Target, proline racemase: MIYDAENTFLWQKDVASVGTGGIDSDVVYLGKGDAVQPLWLAVTVSAPLSDDATVTVETSEKETMAGKKTLGTFTLAKGERKLAAKLPVGVLGYVRVHVAAASGTLGAAKMNAVLVLDTDL

Starting nanobody, numbered sequentially along the chain: QVQLQESGGGLVQPGGSLRLSCAASGSISSILYMGWYRQPPGKQREWVATIDIGGGTHYADSVKGRFAISRDNAKNTVYLQMNDLKPEDTAVYYCNAISFFSDSWGQGTQVTVSS

Here is the predicted structure of the unmutated complex.
């Protein structure tokens, strides 16, 4: 599989200890405004999670994510292996995801979170 | 598109062993995970084991210590070594491949554990 770090929030991230406080991904630069072709957030896990995972898309004009704004929140349901959601409009330049368990911990798994083109879903 | 071909199922006594194989072909470069699910008689399909892109292995609690998943990248084949088999392991075992773009499933192979 060809890996593109410039479109990757999380790659093989161990999420076993991720609880309701969650974790922040790497920051990806997309430029201000929306892409000409729609981008999709694709999330995959190596094993079914122990709890629902909330995946919140955040954006900022700054790489530090200072002044961040929430674009949208999506759920990877307990027991599911994949989530695909259209990247919300309103990107301010920098984007990351925040991943948290709904009530407990996500359990023993590794997570990928990446941007893909909708023609490949 | 990914095609999956399972083999290795059969009838075995309690305490016995079987090795399942799953050969992948087609658009295999997109595969992130390969693994096994099983469907016991009258029950829903349940996850058994996964091997991830980096070679890490993951198991359902019910099979830990008894089953081992492995991969031969040269052959694009995943194996499930099943040891210390119990009547509860009786099921149709399905090979599964997951990419960002699709899920692929084999046709299934029957494993029956009976005295």
């Amino acid at each position: 599989m060809i890996y593109d770090a410039e479109n990757t929030f999380l790659w093989q991230k161990d999420v076993a200890s991720v609880g309701t406080g969650g974790i922040d991904s790497d920051v990806v630069y997309l430029g201000k405004g929306d892409a000409v072709q729609p981008l999709w957030l694709a999330v995959t896990v190596s094993a079914p999670l122990s709890d629902d995972a909330t995946v919140t898309v955040e954006t900022s004009e700054k790489e530090t994510m200072a002044g961040k704004k929430t674009l949208g929140t999506f759920t990877l349901a307990k027991g599911e292996r994949k989530l695909a959601a259209k990247l919300p409009v309103g990107v301010l330049g920098y984007v990351r995801v925040h991943v948290a368990a709904a009530s407990g911990t996500l359990g023993a798994a590794k997570m990928n979170a990446v941007l893909v083109l909708d023609t490949d879903l | 598109q990914v095609q999956l071909q399972e083999s290795g199922g059969g009838l075995v006594q309690p305490g016995g062993s079987l090795r399942l194989s799953c050969a992948a072909s087609g658009s295999i470069s997109s595969i992130l995970y390969m693994g096994w699910y099983r469907q016991p008689p009258g029950k829903q399909r349940e996850w058994v084991a996964t091997i991830d892109i980096g070679g890490g292995t993951h198991y359902a609690d019910s099979v830990k210590g008894r089953f081992a998943i492995s991969r031969d990248n040269a052959k694009n084949t995943v194996y499930l070594q099943m040891n210390d088999l119990k009547p509860e392991d009786t099921a149709v075992y399905y090979c599964n491949a997951i990419s960002f773009f699709s899920d692929s499933w084999g046709q299934g192979t029957q494993v029956t554990v009976s005295s």

Every structure and binding verdict here comes from computational prediction, not measurement.

## Design 1: CDR1 and CDR3

The binder with Tyr33→Phe and Ser102→Tyr is predicted to roughly match the starting sequence, which remains the working design. Phe33 still lies against target Thr44, Val45 and Ser46 but loses hydrogen bonds to Asn112 and the Ser46 backbone, suggesting the hydroxyl is dispensable. Either residue at 102 only grazes target Lys82.

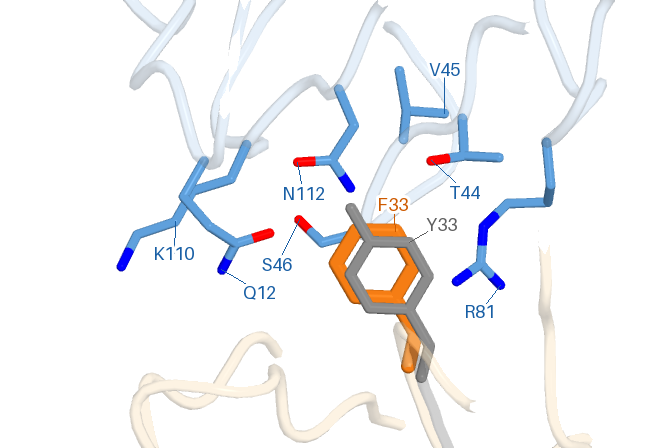
Tyr33→Phe, with the old side chain gray, the new one orange, and target residues including Ser46 and Asn112 blue. Throughout, dashed lines are the polar contacts of just the one model drawn; the text follows the consensus of the predictions, so the two can differ.

## Design 2: two aliphatic replacements

For Tyr33→Leu with Phe100→Ile, the predicted binding outlook is strongly negative. Binder Phe100 normally contacts target Met1, Trp11, Ala42, Thr44, Asn112 and Val114. The mutant cannot be placed reliably; losing two aromatic rings is a plausible cause.

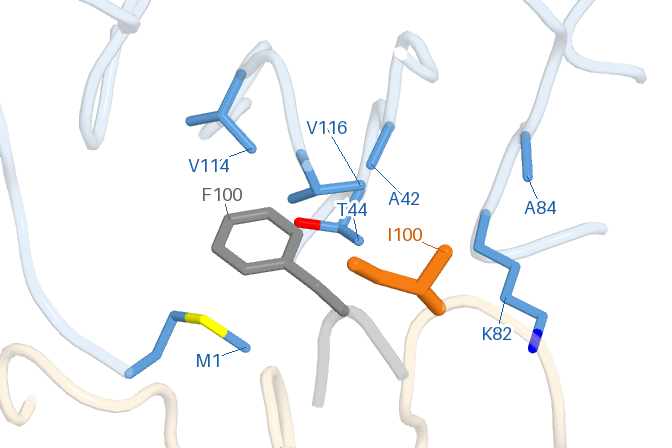
Phe100→Ile beside target Ala42, Thr44 and Val114.

## Design 3: polar CDR3 residues

Phe101→His with Ser102→Gln is logged as likely on par with the working design in modelled binding. His101 contacts target Asp120 and Leu121 and hydrogen-bonds to their backbones, where phenylalanine only brushes past, while Gln102 stays peripheral. Desolvation may offset the new bonds. Neither mutation is kept.

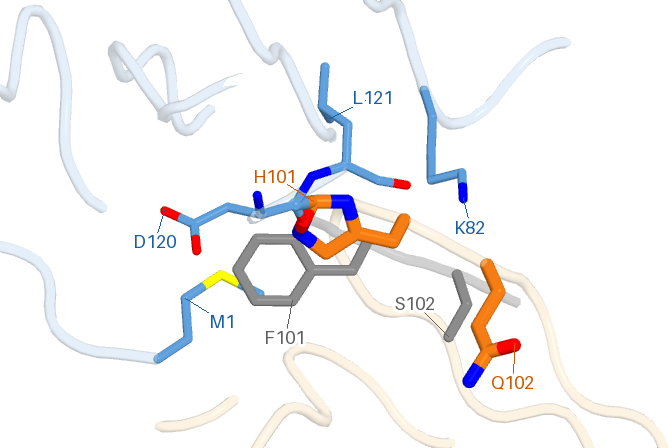
Phe101→His and Ser102→Gln near target Lys82, Asp120 and Leu121.

## Design 4: positions 100 and 101

The takeaway for Phe100→Val with Phe101→His is that predicted binding deteriorates. Val100 trades the ring's broad packing for contact with target Val116 and a backbone hydrogen bond to Lys82. Since His101 is tolerated in design 3, valine is the likelier cause.

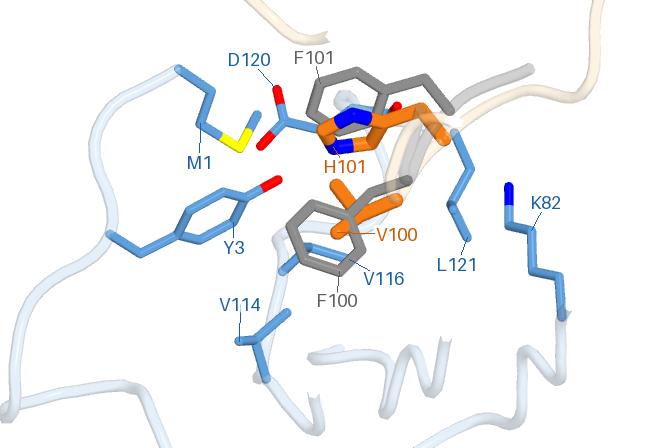
Phe100→Val and Phe101→His near target Lys82, Val116 and Asp120.

## Design 5: positions 54 and 98

Computed binding after Gly54→Asp and Ile98→Leu is better than that of the working design. Leu98 keeps target Arg81 and also reaches Thr44, while Asp54 scarcely meets target Gln12. Binder Asp52 gains a hydrogen bond to Gln12, and binder Thr50 loses one to Arg81. Leucine's shape may fit better, though its effect is not isolated. Both mutations carry forward.

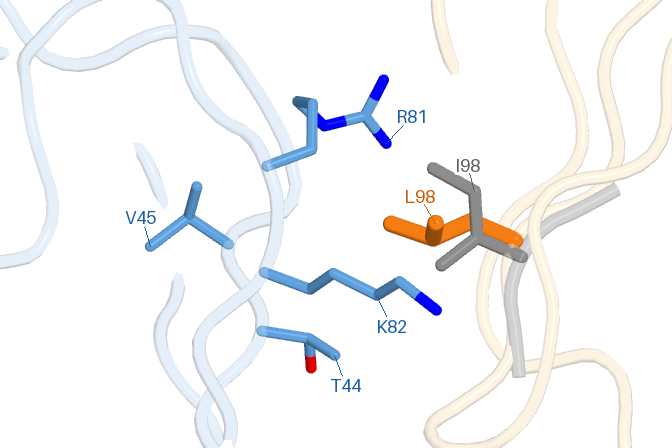
Ile98→Leu with target Thr44, Arg81 and Lys82.

## Design 6: a hydroxyl and a charge

With Phe100→Tyr and Phe101→Lys present, the binder's hold is expected to loosen. Tyr100 retains target Ala42, Thr44 and Val114 but loses Tyr3, Trp11 and Asn112, perhaps because its hydroxyl displaces the ring. Lys101 hydrogen-bonds to the target Thr119 backbone, while binder Asp52 loses its salt bridge to target Lys110.

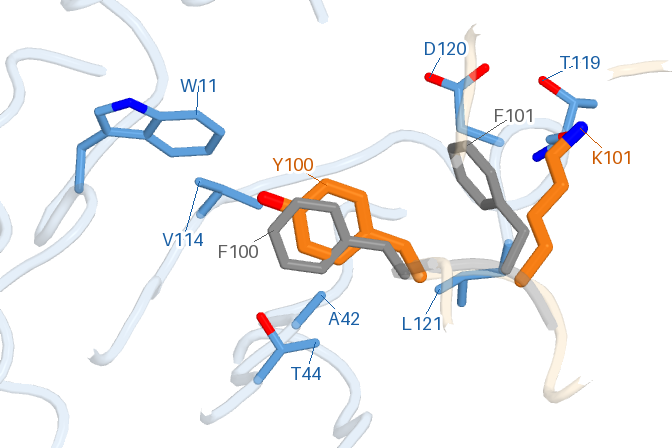
Phe100→Tyr and Phe101→Lys near target Trp11, Val114 and Thr119.

## Design 7: positions 52 and 98

The binder with Asp52→Ser and Leu98→Asp is predicted to fall far short of the working design. No dependable binding geometry emerges. Serine removes the charge that pairs with target Lys110, and aspartate replaces nonpolar packing against target Thr44 and Arg81; either could be responsible.

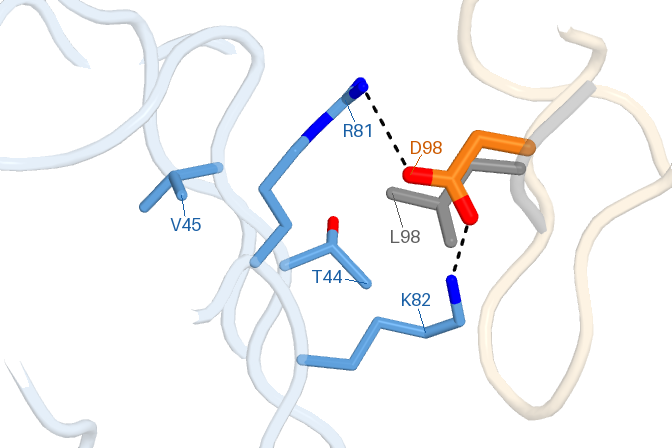
Leu98→Asp beside target Thr44, Arg81 and Lys82.

## Design 8: positions 53 and 102

For Ile53→Arg with Ser102→His, the computed binding outlook is positive. His102 hydrogen-bonds to the backbones of target Thr119 and Asp120, which serine does not, while Arg53 finds no consistent partner. Binder Phe101 now also rests against target Ala42, Ala84 and Val116. These gains appear to outweigh contacts lost by binder Leu32, Tyr33 and Asp52. Both mutations join the working design.

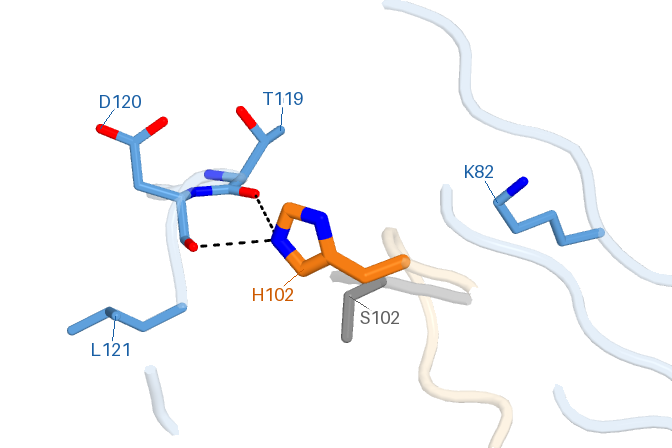
Ser102→His with target Lys82, Thr119 and Asp120.

## Design 9: position 100 alone

The takeaway for Phe100→Val is that modelled binding deteriorates sharply. Phenylalanine spans target Tyr3, Trp11, Ala42, Thr44, Asn112 and Val114; valine keeps only Tyr3. This single mutation suggests that hydrophobicity is insufficient without the ring's size and shape.

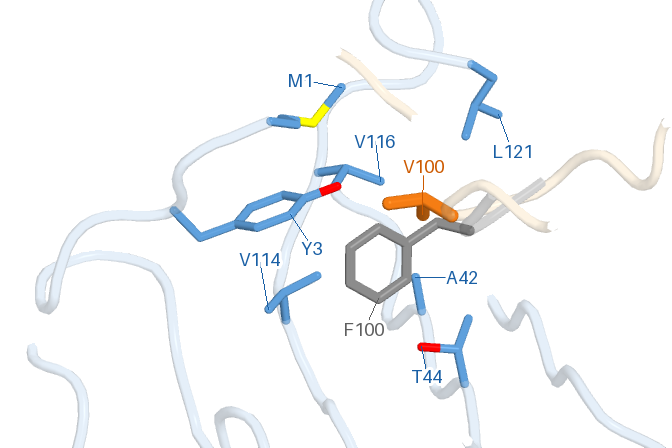
Phe100→Val near target Tyr3, Ala42 and Val114.

## Design 10: aspartate and tryptophan

Predicted binding after Phe100→Asp and Phe101→Trp is far worse than that of the working design. Asp100 nearly leaves the interface, plausibly because a charge is costly to bury there. Trp101 shifts toward target Val43 and Thr44, abandoning Trp40, Ala84 and Val116.

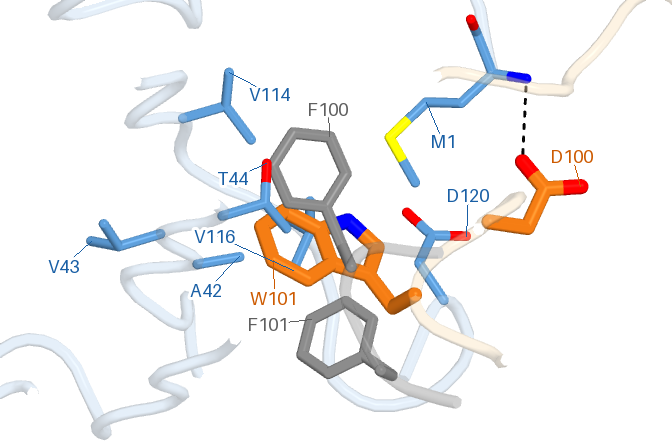
Phe100→Asp and Phe101→Trp with target Ala42, Val43 and Thr44.

## Design 11: position 50

With Thr50→Leu present, the binder's hold is expected to loosen greatly. Threonine sits against target Ser46 and hydrogen-bonds to its backbone. Leucine lacks the hydroxyl and may crowd the site, although the mutant's placement is too uncertain to tell.

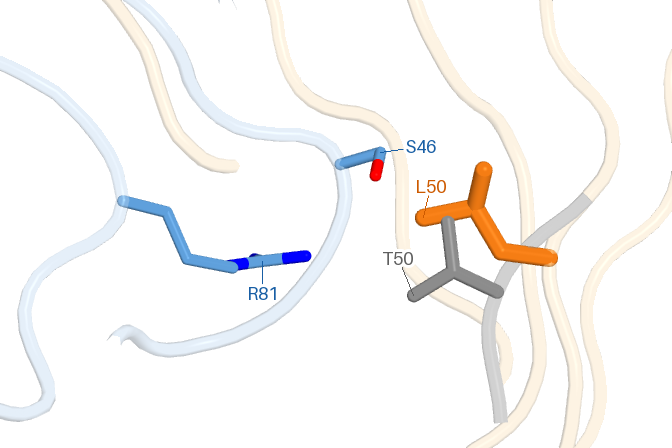
Thr50→Leu beside target Ser46 and Arg81.

## Design 12: two prolines

The binder with Asp52→Pro and Phe100→Pro is predicted to underperform the working design badly. Position 52 makes little contact either way. Pro100 touches target Tyr3, Ala42 and Leu121 but gives up Trp11, Thr44, Asn112 and Val114. Proline's constrained backbone may also distort the loops.

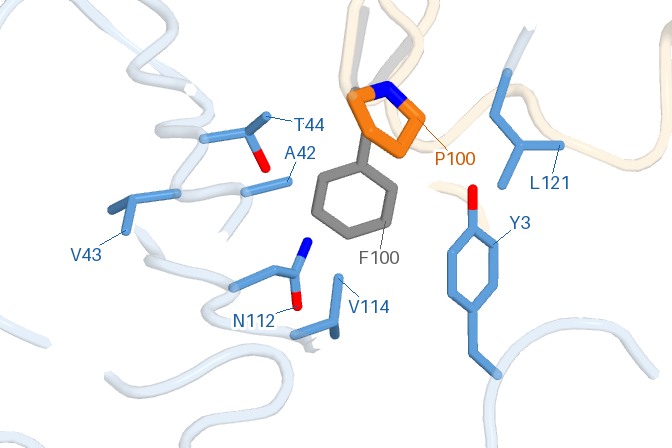
Phe100→Pro near target Tyr3, Ala42 and Leu121.

## Design 13: position 96

Asn96→Ser is logged as likely looser than the working design in computed binding. Serine hydrogen-bonds to target Arg81, which asparagine only skims, but binder Phe101 loses target Ala42, Ala84 and Thr119. The new bond seems to come at the expense of more valuable packing.

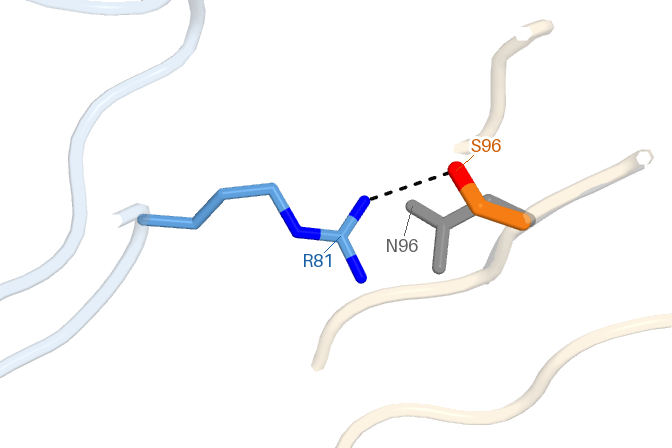
Asn96→Ser with target Arg81.

## Design 14: position 32

For Leu32→Asn, the modelled binding outlook is negative. Asparagine preserves contact with target Thr44 and adds a hydrogen bond to it. Binder Tyr33 and Asp52 also gain bonds, while binder His58 loses target Ala47. These contacts do not readily explain the decline.

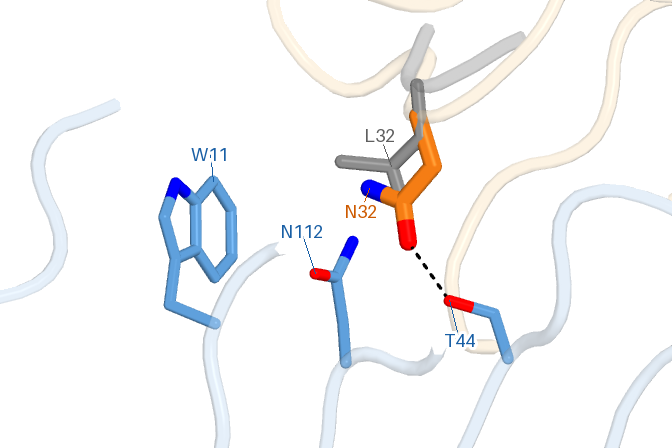
Leu32→Asn beside target Trp11, Thr44 and Asn112.

## Design 15: positions 96 and 98

Asn96→Phe with Leu98→Pro is logged with a prediction of much looser binding than the working design. Phe96 settles against target Arg81, but Pro98 surrenders leucine's packing against target Arg81 and Lys82. That loss, or backbone strain, may dominate.

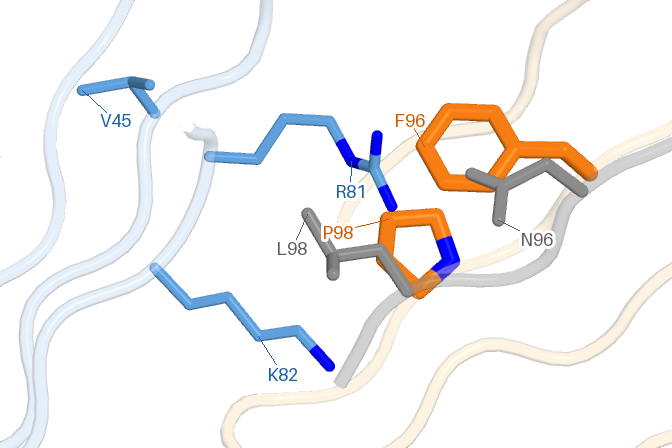
Asn96→Phe and Leu98→Pro near target Val45, Arg81 and Lys82.

## Design 16: position 101 alone

The takeaway for Phe101→Ile is that predicted binding drops steeply. The ring covers target Trp40, Ala42, Ala84, Val116 and Thr119, whereas isoleucine merely grazes target Lys82. Histidine is tolerated here in design 3, probably because Phe101 has not yet engaged this patch at that stage.

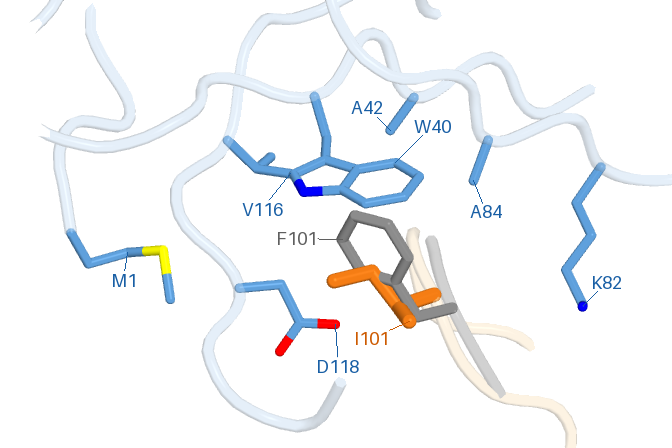
Phe101→Ile with target Trp40, Ala42, Ala84 and Val116.

## Design 17: positions 100 and 103

Modelled binding after Phe100→Met and Asp103→Tyr is worse than that of the working design. Met100 holds target Ala42, Thr44 and Val114 but misses Tyr3, Trp11 and Asn112. Tyr103 exchanges a salt bridge to target Lys82 for packing against Arg81 and Lys82 and a hydrogen bond to the Arg81 backbone. Either trade could account for the decline.

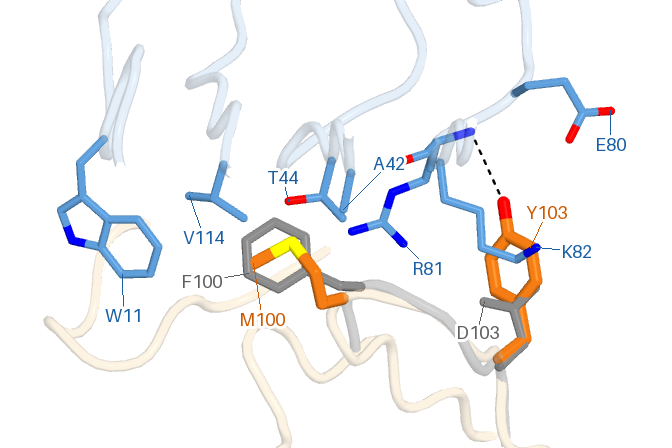
Phe100→Met and Asp103→Tyr near target Ala42, Arg81 and Lys82.

## Design 18: position 58

With His58→Trp present, the binder's hold is expected to tighten. Tryptophan preserves the hydrogen bond to target Ser46 and the contacts with Ala47 and Lys110, and adds packing against Ser46. The larger ring presumably buries more surface while retaining a hydrogen-bond donor. The mutation is kept.

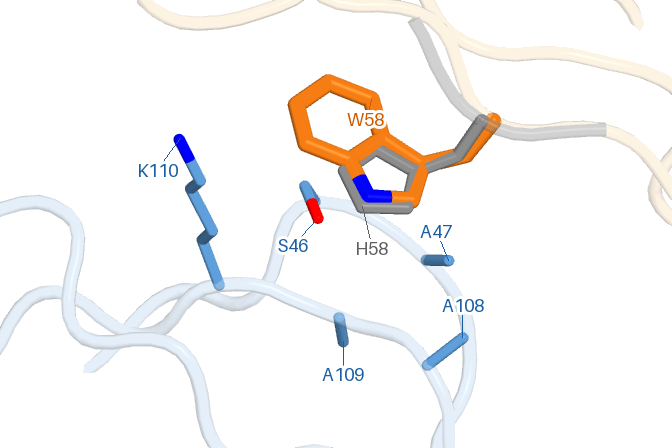
His58→Trp beside target Ser46, Ala47 and Lys110.

## What the target favors

The best design carries Ile53→Arg, Gly54→Asp, His58→Trp, Ile98→Leu and Ser102→His. Its interface is confidently modelled, and its predicted binding is far better than that of the start.

Final sequence: QVQLQESGGGLVQPGGSLRLSCAASGSISSILYMGWYRQPPGKQREWVATIDRDGGTWYADSVKGRFAISRDNAKNTVYLQMNDLKPEDTAVYYCNALSFFHDSWGQGTQVTVSS

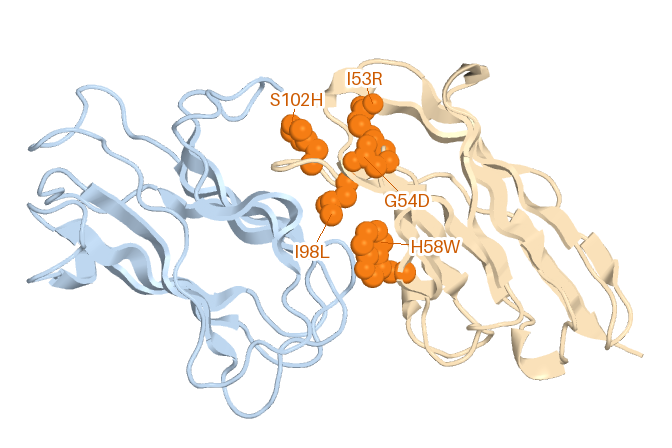
The final complex, with the target pale blue, the binder pale orange and mutated side chains as orange spheres.

The predictions favor phenylalanine at binder positions 100 and 101, covering the largely nonpolar strand surface around target Trp11, Trp40, Ala42, Val114 and Val116. Around target Ser46, they favor an aromatic ring at binder position 33, the small hydroxyl-bearing Thr50 and the broad ring of Trp58, with framework Trp47 against target Ala47 and Pro48.

Target Arg81 and Lys82 are met by nonpolar packing from binder Leu98, a hydrogen bond from Tyr37 and a salt bridge from Asp103. Binder His102, introduced together with Arg53, offers hydrogen bonds to the backbone near the target's C-terminus.

The predictions disfavor replacing either CDR3 phenylalanine in the final design, leucine at 50, and the combinations that put proline or aspartate at 98 or 100. They also favor retaining binder Leu32 and Asn96, where replacements add a hydrogen bond yet weaken predicted binding.